The target was a 2Fe-2S ferredoxin-type domain-containing protein from Chitinophagaceae, possibly represented by a single domain.

Target sequence: MYQIKVKFEQVGRSPVVLHQVAASQSLLDICLDNGIELQHKCGASCACSTCHLYVVTGMAFLSGITSREEDFIERAENPRPESRLGCQCTLLPGTGELEIMVPDQQQFVQEEEGILL

The binder was an antibody Fv, numbered here sequentially along each chain.

Starting sequences: VH: DVQLQESGPSLVKPSQTLSLTCSVTGDSITNSSWSWIRKFPGNRLEYMGYVAYDGETQYNPSLKSRISITRDTSKNQYYLDLNSVTTEDTATYYCANLFFDYWGQGTLVTVSA VL: DIVLTQSPATLSVTPGNSVSLSCRASQSIRSALHWYQQKSHESPRLLIKATSLLESGIPSRFSGSGSGTDFTLSINSVETEDFGMYFCQQDYEMPFTFGGGTKLEIK

This is the structural model for those sequences.
Amino acid sequence: MYQIKVKFEQVGRSPVVLHQVAASQSLLDICLDNGIELQHKCGASCACSTCHLYVVTGMAFLSGITSREEDFIERAENPRPESRLGCQCTLLPGTGELEIMVPDQQQFVQEEEGILL
Amino acid sequence: DVQLQESGPSLVKPSQTLSLTCSVTGDSITNSSWSWIRKFPGNRLEYMGYVAYDGETQYNPSLKSRISITRDTSKNQYYLDLNSVTTEDTATYYCANLFFDYWGQGTLVTVSA
Amino acid sequence: DIVLTQSPATLSVTPGNSVSLSCRASQSIRSALHWYQQKSHESPRLLIKATSLLESGIPSRFSGSGSGTDFTLSINSVETEDFGMYFCQQDYEMPFTFGGGTKLEIK
């Protein structure tokens, strides 16, 4: 089981600590199951960058990054070396702790989503 | 304030088990994961392993079957047992949380005949 | 295991001058590199998390940079309280590993 501290770039939003998080889930699914908004326009298929987040600590507990994921991360707003796509980050078997930062989601109110405004 | 304090013997004979206690105050040990680290003469630091908040463990493969990390939630303590020690296990031993935000004071353990 | 190589082993500096400490990883660790200070007779103290994130209470004269395999800790205008050992540490993969350290001493 994992403990995950979720921090937010959005001003005024307090961190959330998730307890007893089972392995073999993606960070995207974990966020959604716990009421934490994380964009995922491509349905978690690694075909967009909207589930972009930062892994501050705990990279050792996540499935390895692939070149496909790296390509889509480069299209995200403000990509960093600690950037991952939440749908591609699966918790490895075992136990541990992570700290992640969710980017300001207002950055994703772009033209691609205009048909659902 | 989270504080950690190591305790145990300062001298252990070769082939014996080195046993240390870390006492945690300021938070429950069930709220975090807790590590042991050692610093050899010459300033080399080695990560030894951890016990997670759920009581499960993971160890550095270099220590393999010699290491055991356990905890007692009623005492708010966790423990290091290192079996079959040699003089190469002489080091300052630290307790810390998983990502090393908090460190204990360290305790020097000398392994000598 | 990921090897972290710190250089120089010792760095002598006059207070008021600026310095840079190097940490090199044996393989890419992206940004999973952290910096610690250890003064004589003290335990290590976390300075910088994730390459460049300054910990609360750490003076702004400390900064970190780099990615992949090459990382730098910079101290702008060194103060007498900054002398001691500096360690880098990676948590990109298990086991977590530390660099051999850089001793910062008064010139």

The site on the target combined strand residues such as Val56, Thr57 and Thr95 to Glu99, a helical patch including Met59 to Phe61, and a loop carrying Arg80 to Glu82. All structures and effects on binding came from computational prediction, and none was measured. Each mutant was built on the current lead, initially the starting design, and compared with it.

## Mutant 1

Heavy-chain Ser33→Glu replaced a CDR-H1 residue that hydrogen-bonded to target Glu97. The mutant's affinity was estimated to be lower than the current lead's. The bonds disappeared and the new carboxylate lay near Glu97, suggesting charge repulsion.

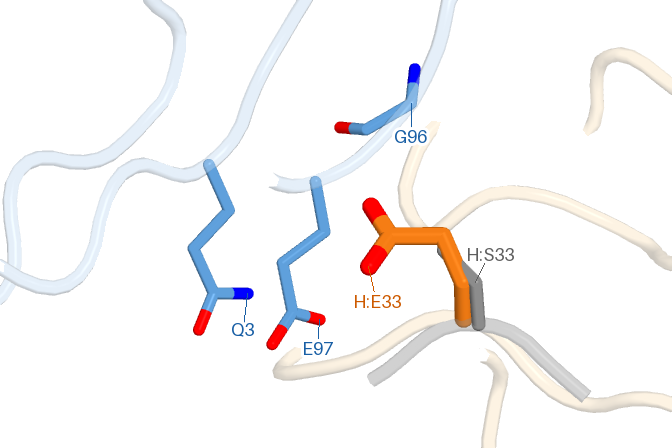
Heavy-chain Ser33→Glu near target Gly96 and Glu97, with the old side chain gray, the new one orange and target residues blue. Throughout, dashed lines are the polar contacts of just the one model drawn; only those that persist from model to model count as bonds in the text.

## Mutant 2

Heavy-chain Asp54→Ala + light-chain Tyr92→His altered a hydrogen-bond partner of target Thr95 and a ring resting on target Met59. In simulations, the mutant was predicted to bind less favorably. Ala54 made no stable contact, while His92 kept a backbone bond to target Ala60 but left Met59. Either loss could have been responsible.

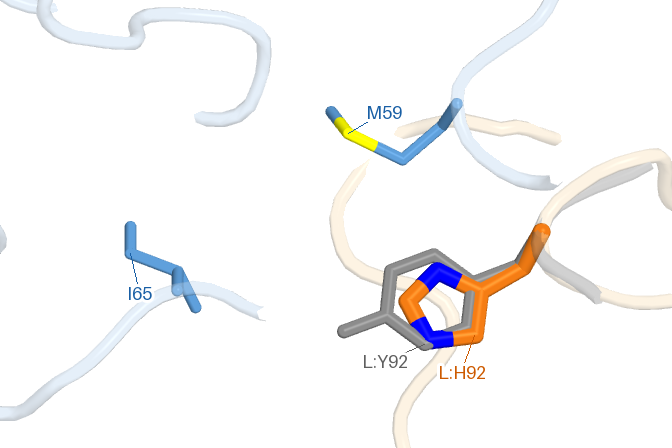
Light-chain Tyr92→His with target Met59 and Ile65.

## Mutant 3

Heavy-chain Ser33→Leu + light-chain Met94→Leu changed the serine bonded to target Glu97 and a CDR-L3 residue that grazed target Ala60. Introducing the pair raised predicted affinity, and the mutant became the current lead. Leu33 lay against target Gly96, while Leu94 brushed Ala60 and Phe61. Nonpolar packing may have outweighed the lost hydrogen bonds, although neither change was tested alone.

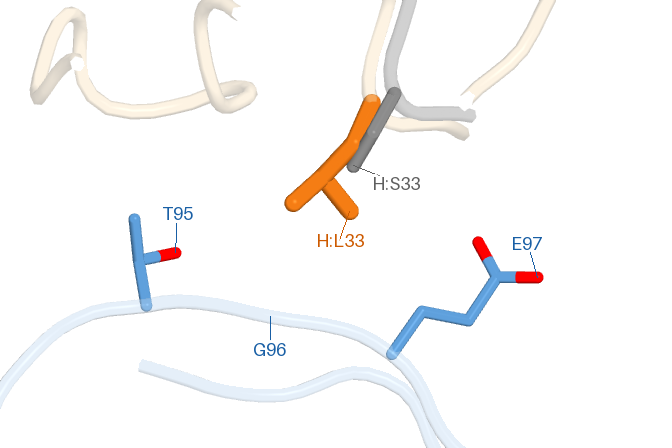
Heavy-chain Ser33→Leu beside target Thr95, Gly96 and Glu97.

## Mutant 4

Heavy-chain Tyr53→Phe + light-chain Leu53→Arg involved two CDR2 residues. The tyrosine touched target Met1 and bonded to the backbone of Tyr2 and Gln3, while the leucine contacted target Val56. Following these changes, the complex showed improved predicted binding, and both were retained.

Phe53 packed against Met1 and Tyr2. Arg53 kept the Val56 contact, reached target Tyr54 and formed a salt bridge with target Glu82, despite lying near target Arg80. Light-chain Ser52 also gained a hydrogen bond to Arg80. The salt bridge was a plausible contributor, but its effect was not isolated.

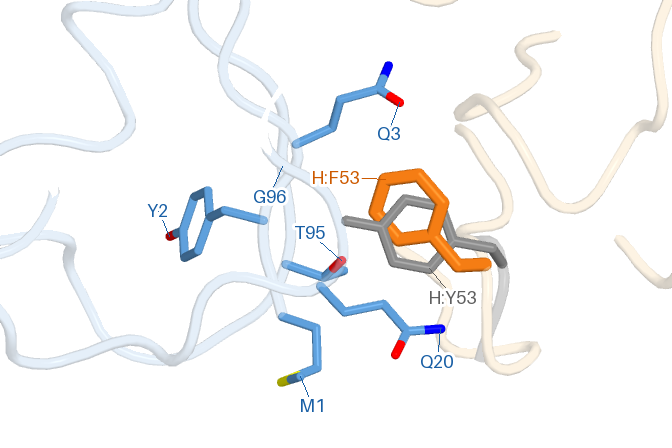
Heavy-chain Tyr53→Phe with target Met1, Tyr2, Gln3 and Gln20.

## Mutant 5

Heavy-chain Leu33→Glu + light-chain Ala32→His replaced the leucine on target Gly96 and an alanine skimming target Met59. Affinity was estimated to be far below the current lead's. His32 contacted target Val55, Met59 and Glu82, and Glu33 still touched Gly96. However, an acid again faced target Glu97, probably accounting for part of the decline.

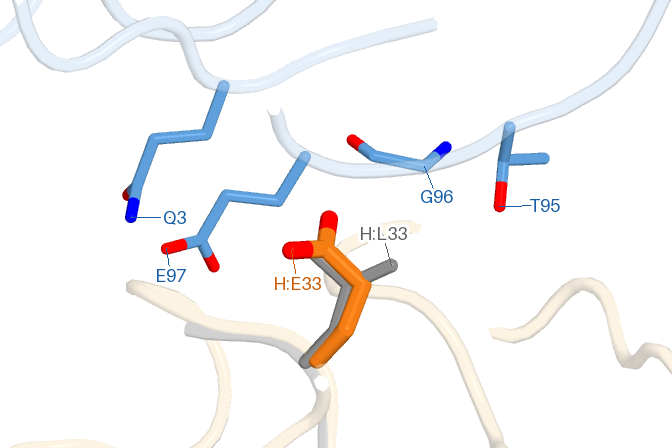
Heavy-chain Leu33→Glu near target Gly96 and Glu97.

## Mutant 6

Heavy-chain Leu98→His + light-chain Ser31→Lys altered a CDR-H3 residue seated against target Phe61, Gly96 and Glu97, and a CDR-L1 residue touching target Pro81 and Glu82. In simulations, predicted binding was much less favorable. The antibody could not be placed reliably, so contacts offered no explanation and the two effects could not be separated.

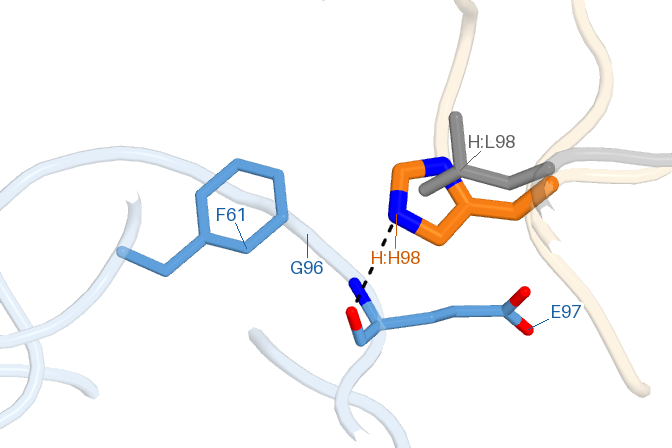
Heavy-chain Leu98→His with target Phe61, Gly96 and Glu97.

## Mutant 7

Heavy-chain Tyr50→His changed a CDR-H2 ring that contacted target Phe61 and hydrogen-bonded to the backbone of target Thr95. The change increased predicted affinity and was carried forward. His50 preserved both interactions and also packed against Thr95. Heavy-chain Asp54 and Glu56 gained contacts with target Met1, and Glu56 with Thr95, suggesting that the smaller ring let the loop settle closer.

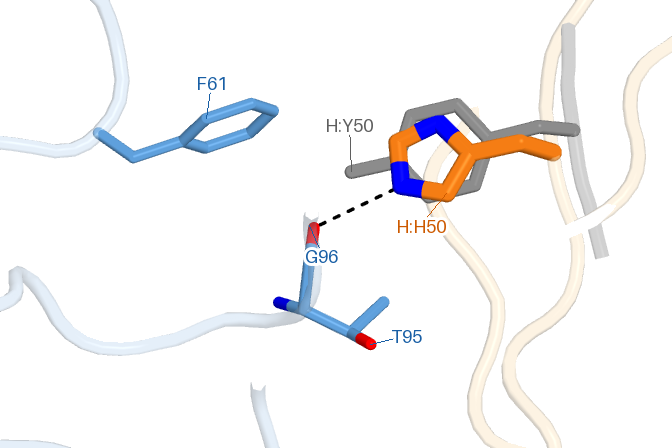
Heavy-chain Tyr50→His beside target Phe61 and Thr95.

## Mutant 8

Heavy-chain Leu33→Asp exchanged the side chain resting on target Gly96. Predicted binding was severely impaired, and leucine was kept. Asp33 touched Gly96 and even made a backbone hydrogen bond with target Glu97, but its charge lay close to that glutamate. As with Glu33, repulsion was the likely cause.

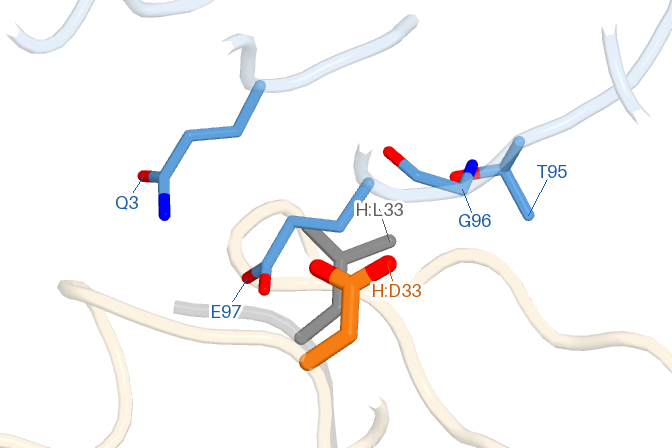
Heavy-chain Leu33→Asp near target Gly96 and Glu97.

## Mutant 9

Light-chain Asp91→Thr + Tyr92→Trp changed adjacent CDR-L3 residues. Asp91 touched target Thr57 and bonded to the Gly58 backbone, Tyr92 lay on target Met59, and both made backbone bonds with target Ala60. Estimated affinity fell far below the current lead's. Trp92 still contacted Met59, but all these hydrogen bonds vanished, as did those from CDR-L1 to the backbone of target Pro81 and Glu82. The pair probably disturbed the seating of the light chain.

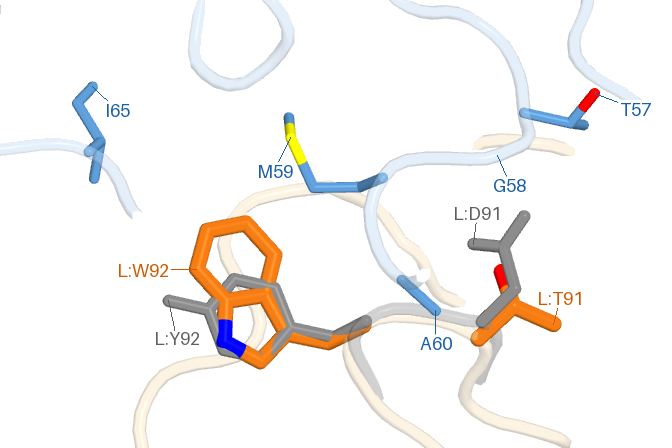
Light-chain Asp91→Thr + Tyr92→Trp along target Thr57 to Ala60.

## Mutant 10

Heavy-chain Ser32→Val replaced a residue in marginal contact with target Gln3. In simulations, the mutant was predicted to bind about as favorably as the current lead, which was kept. Valine was equally peripheral, probably explaining the tolerance.

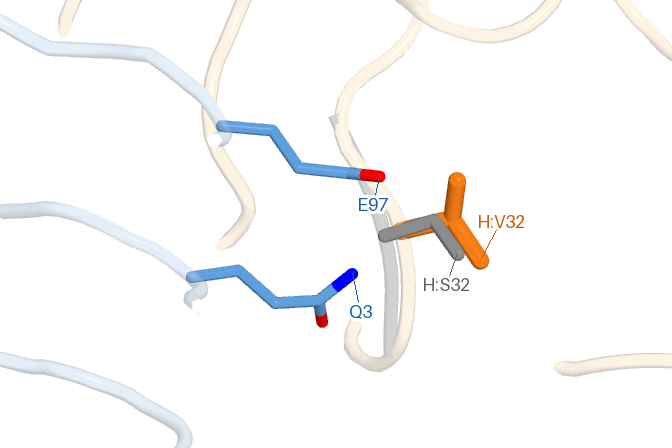
Heavy-chain Ser32→Val with target Gln3 and Glu97.

## Mutant 11

Light-chain Ser52→Asp altered the CDR-L2 hydrogen-bond partner of target Arg80. It left predicted affinity essentially unchanged and was not adopted. Asp52 formed a salt bridge with Arg80 but also approached target Glu82, so attraction and repulsion may have cancelled.

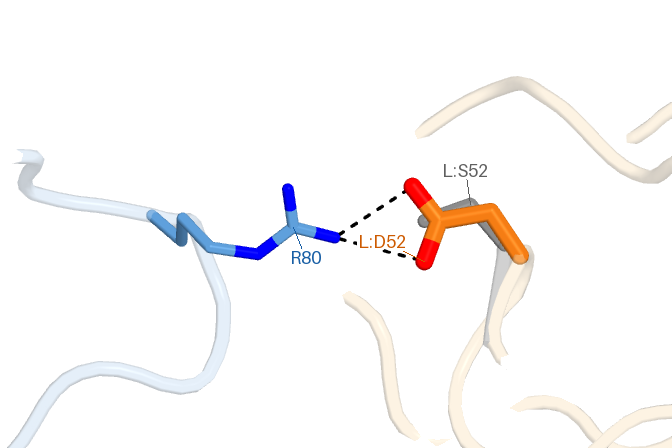
Light-chain Ser52→Asp beside target Arg80.

## Mutant 12

Heavy-chain Phe53→Leu + light-chain Lys49→Phe replaced a ring contacting target Met1 and Gln20, and a framework lysine that lay across target Val56 and Thr57, near Lys7, and paired with Glu99. The complex showed weaker predicted binding. Neither new residue held a stable contact, so lost packing, the lost salt bridge or both could have been the cause.

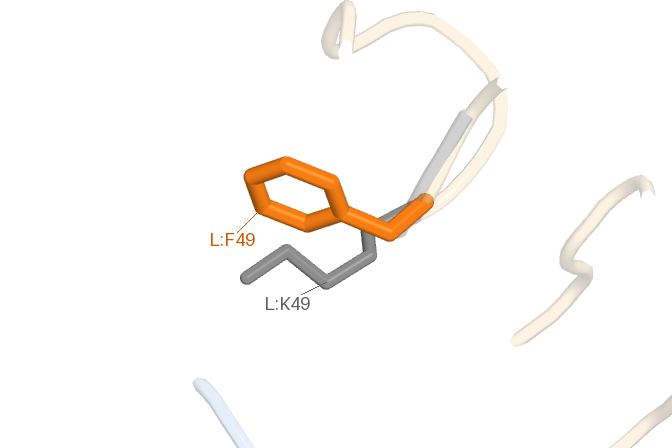
Light-chain Lys49→Phe, with the old binder overlaid on the new pose and no target residue near enough to draw.

## Mutant 13

Light-chain Leu94→Phe enlarged a side chain packed against target Phe61. Affinity was estimated to be lower than the current lead's. The new ring lost that contact and only grazed target Ala60, suggesting that it fitted the space less well.

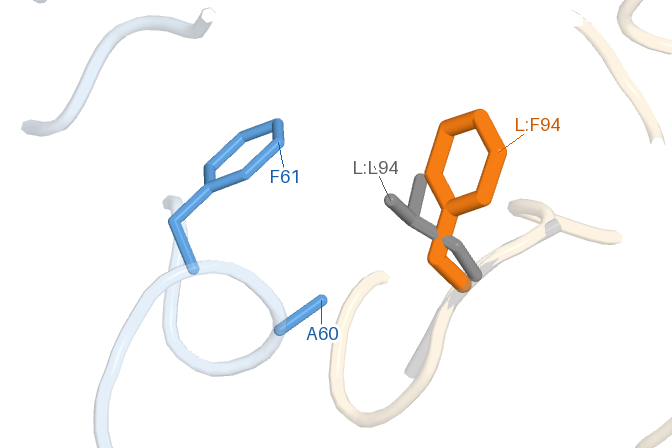
Light-chain Leu94→Phe near target Ala60 and Phe61.

## Mutant 14

Heavy-chain Leu98→Lys + light-chain Ala50→Ile changed the leucine against target Phe61, Gly96 and Glu97, and an alanine on target Val56. In simulations, the mutant was predicted to bind far less favorably. Ile50 kept Val56 and added target Glu82, whereas Lys98 made no lasting contact, even with Glu97. Loss of the leucine's nonpolar packing was the likelier cause, though it was not isolated.

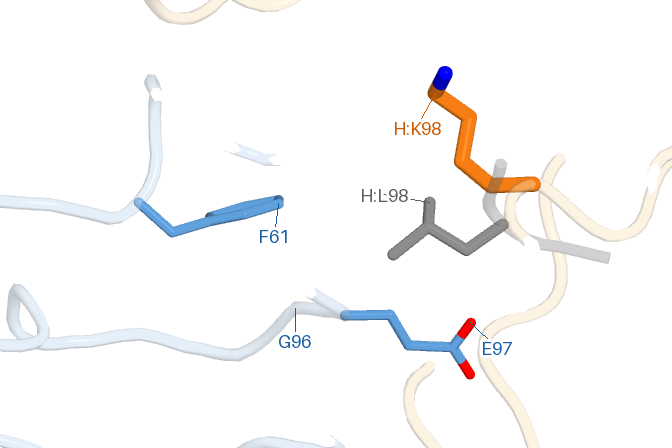
Heavy-chain Leu98→Lys with target Phe61, Gly96 and Glu97.

## Mutant 15

Heavy-chain Glu56→Tyr replaced a residue that touched target Thr95 and hydrogen-bonded to the backbone of target Met1. The change lowered predicted affinity. Tyr56 lay against target Gly94 and Thr95, but this packing apparently did not compensate for the lost bond.

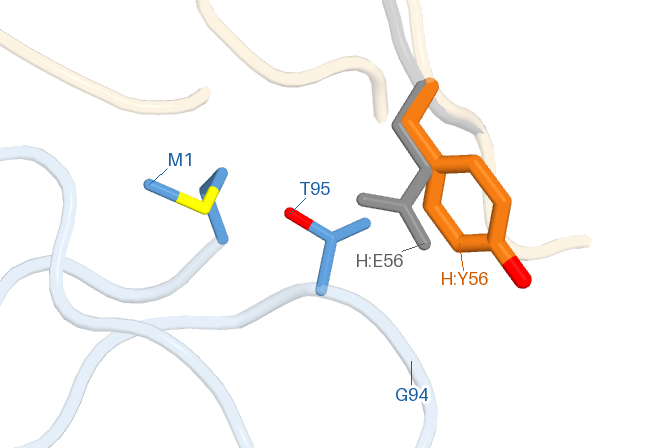
Heavy-chain Glu56→Tyr among target Met1, Gly94 and Thr95.

## Mutant 16

Heavy-chain Phe99→Tyr + light-chain Tyr92→Asp altered two CDR3 rings, the first on target Thr57, Gly58 and Glu97, the second on target Met59 with a backbone bond to Ala60. Predicted binding was impaired. Tyr99 lost Gly58, and Asp92 only brushed Met59 and Ala60. Both changes reduced packing, so either may have contributed.

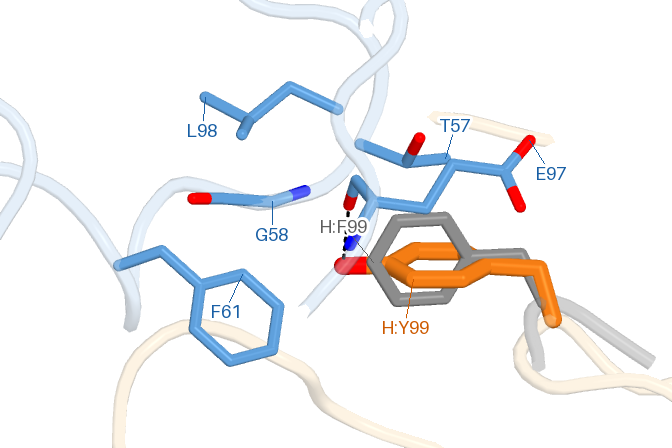
Heavy-chain Phe99→Tyr with target Thr57, Gly58, Phe61 and Glu97.

## Mutant 17

Light-chain Ser52→Ile changed the serine bonded to target Arg80. Estimated affinity remained close to that of the current lead, which was retained. Ile52 packed against Arg80 instead. Since serine, aspartate and isoleucine fared similarly, the type of contact here seemed to matter little.

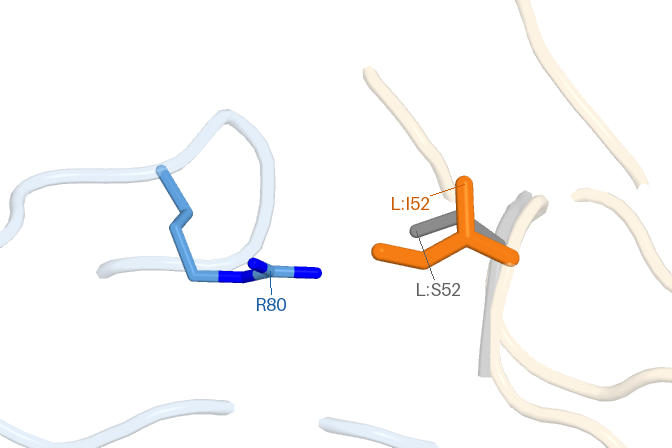
Light-chain Ser52→Ile beside target Arg80.

## The resulting antibody

Mutant 7 was the best design overall, carrying heavy-chain Ser33→Leu + Tyr50→His + Tyr53→Phe and light-chain Leu53→Arg + Met94→Leu. Its interface was modelled with confidence, and its predicted binding was far better than that of the starting design.

Final sequences: VH: DVQLQESGPSLVKPSQTLSLTCSVTGDSITNSLWSWIRKFPGNRLEYMGHVAFDGETQYNPSLKSRISITRDTSKNQYYLDLNSVTTEDTATYYCANLFFDYWGQGTLVTVSA VL: DIVLTQSPATLSVTPGNSVSLSCRASQSIRSALHWYQQKSHESPRLLIKATSRLESGIPSRFSGSGSGTDFTLSINSVETEDFGMYFCQQDYELPFTFGGGTKLEIK

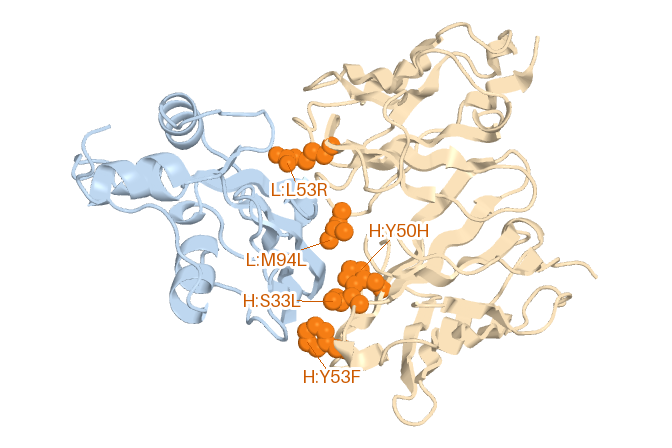
The whole final complex, with the target pale blue, the binder pale orange and side chains differing from the start as orange spheres.

The predictions favored nonpolar packing over target Thr57, Gly58, Phe61, Gly96 and Glu97, supplied by heavy-chain Leu33, Leu98 and Phe99 and light-chain Leu94. Toward target Thr95 and Met1, they favored a compact hydrogen-bonding ring at heavy-chain 50 and glutamate at heavy-chain 56, with aromatic Phe53 alongside.

In the light chain, the favored design used Asp91 and Tyr92 to hold the backbone of target Gly58 and Ala60 and cover Met59, with small, polar Ser31 against target Glu82. Basic light-chain Arg30, Lys49 and Arg53 met target Glu70, Glu99 and Glu82, respectively. Many of these preferences rested on paired changes or modelled contacts alone, whereas heavy-chain 32 and light-chain 52 tolerated the single changes tried.

The predictions argued most clearly against an acid at heavy-chain 33, beside target Glu97. They also disfavored phenylalanine at light-chain 94, tyrosine at heavy-chain 56 and, on the evidence of paired changes, polar or charged replacements for heavy-chain Leu98 and disruption of light-chain Asp91 and Tyr92.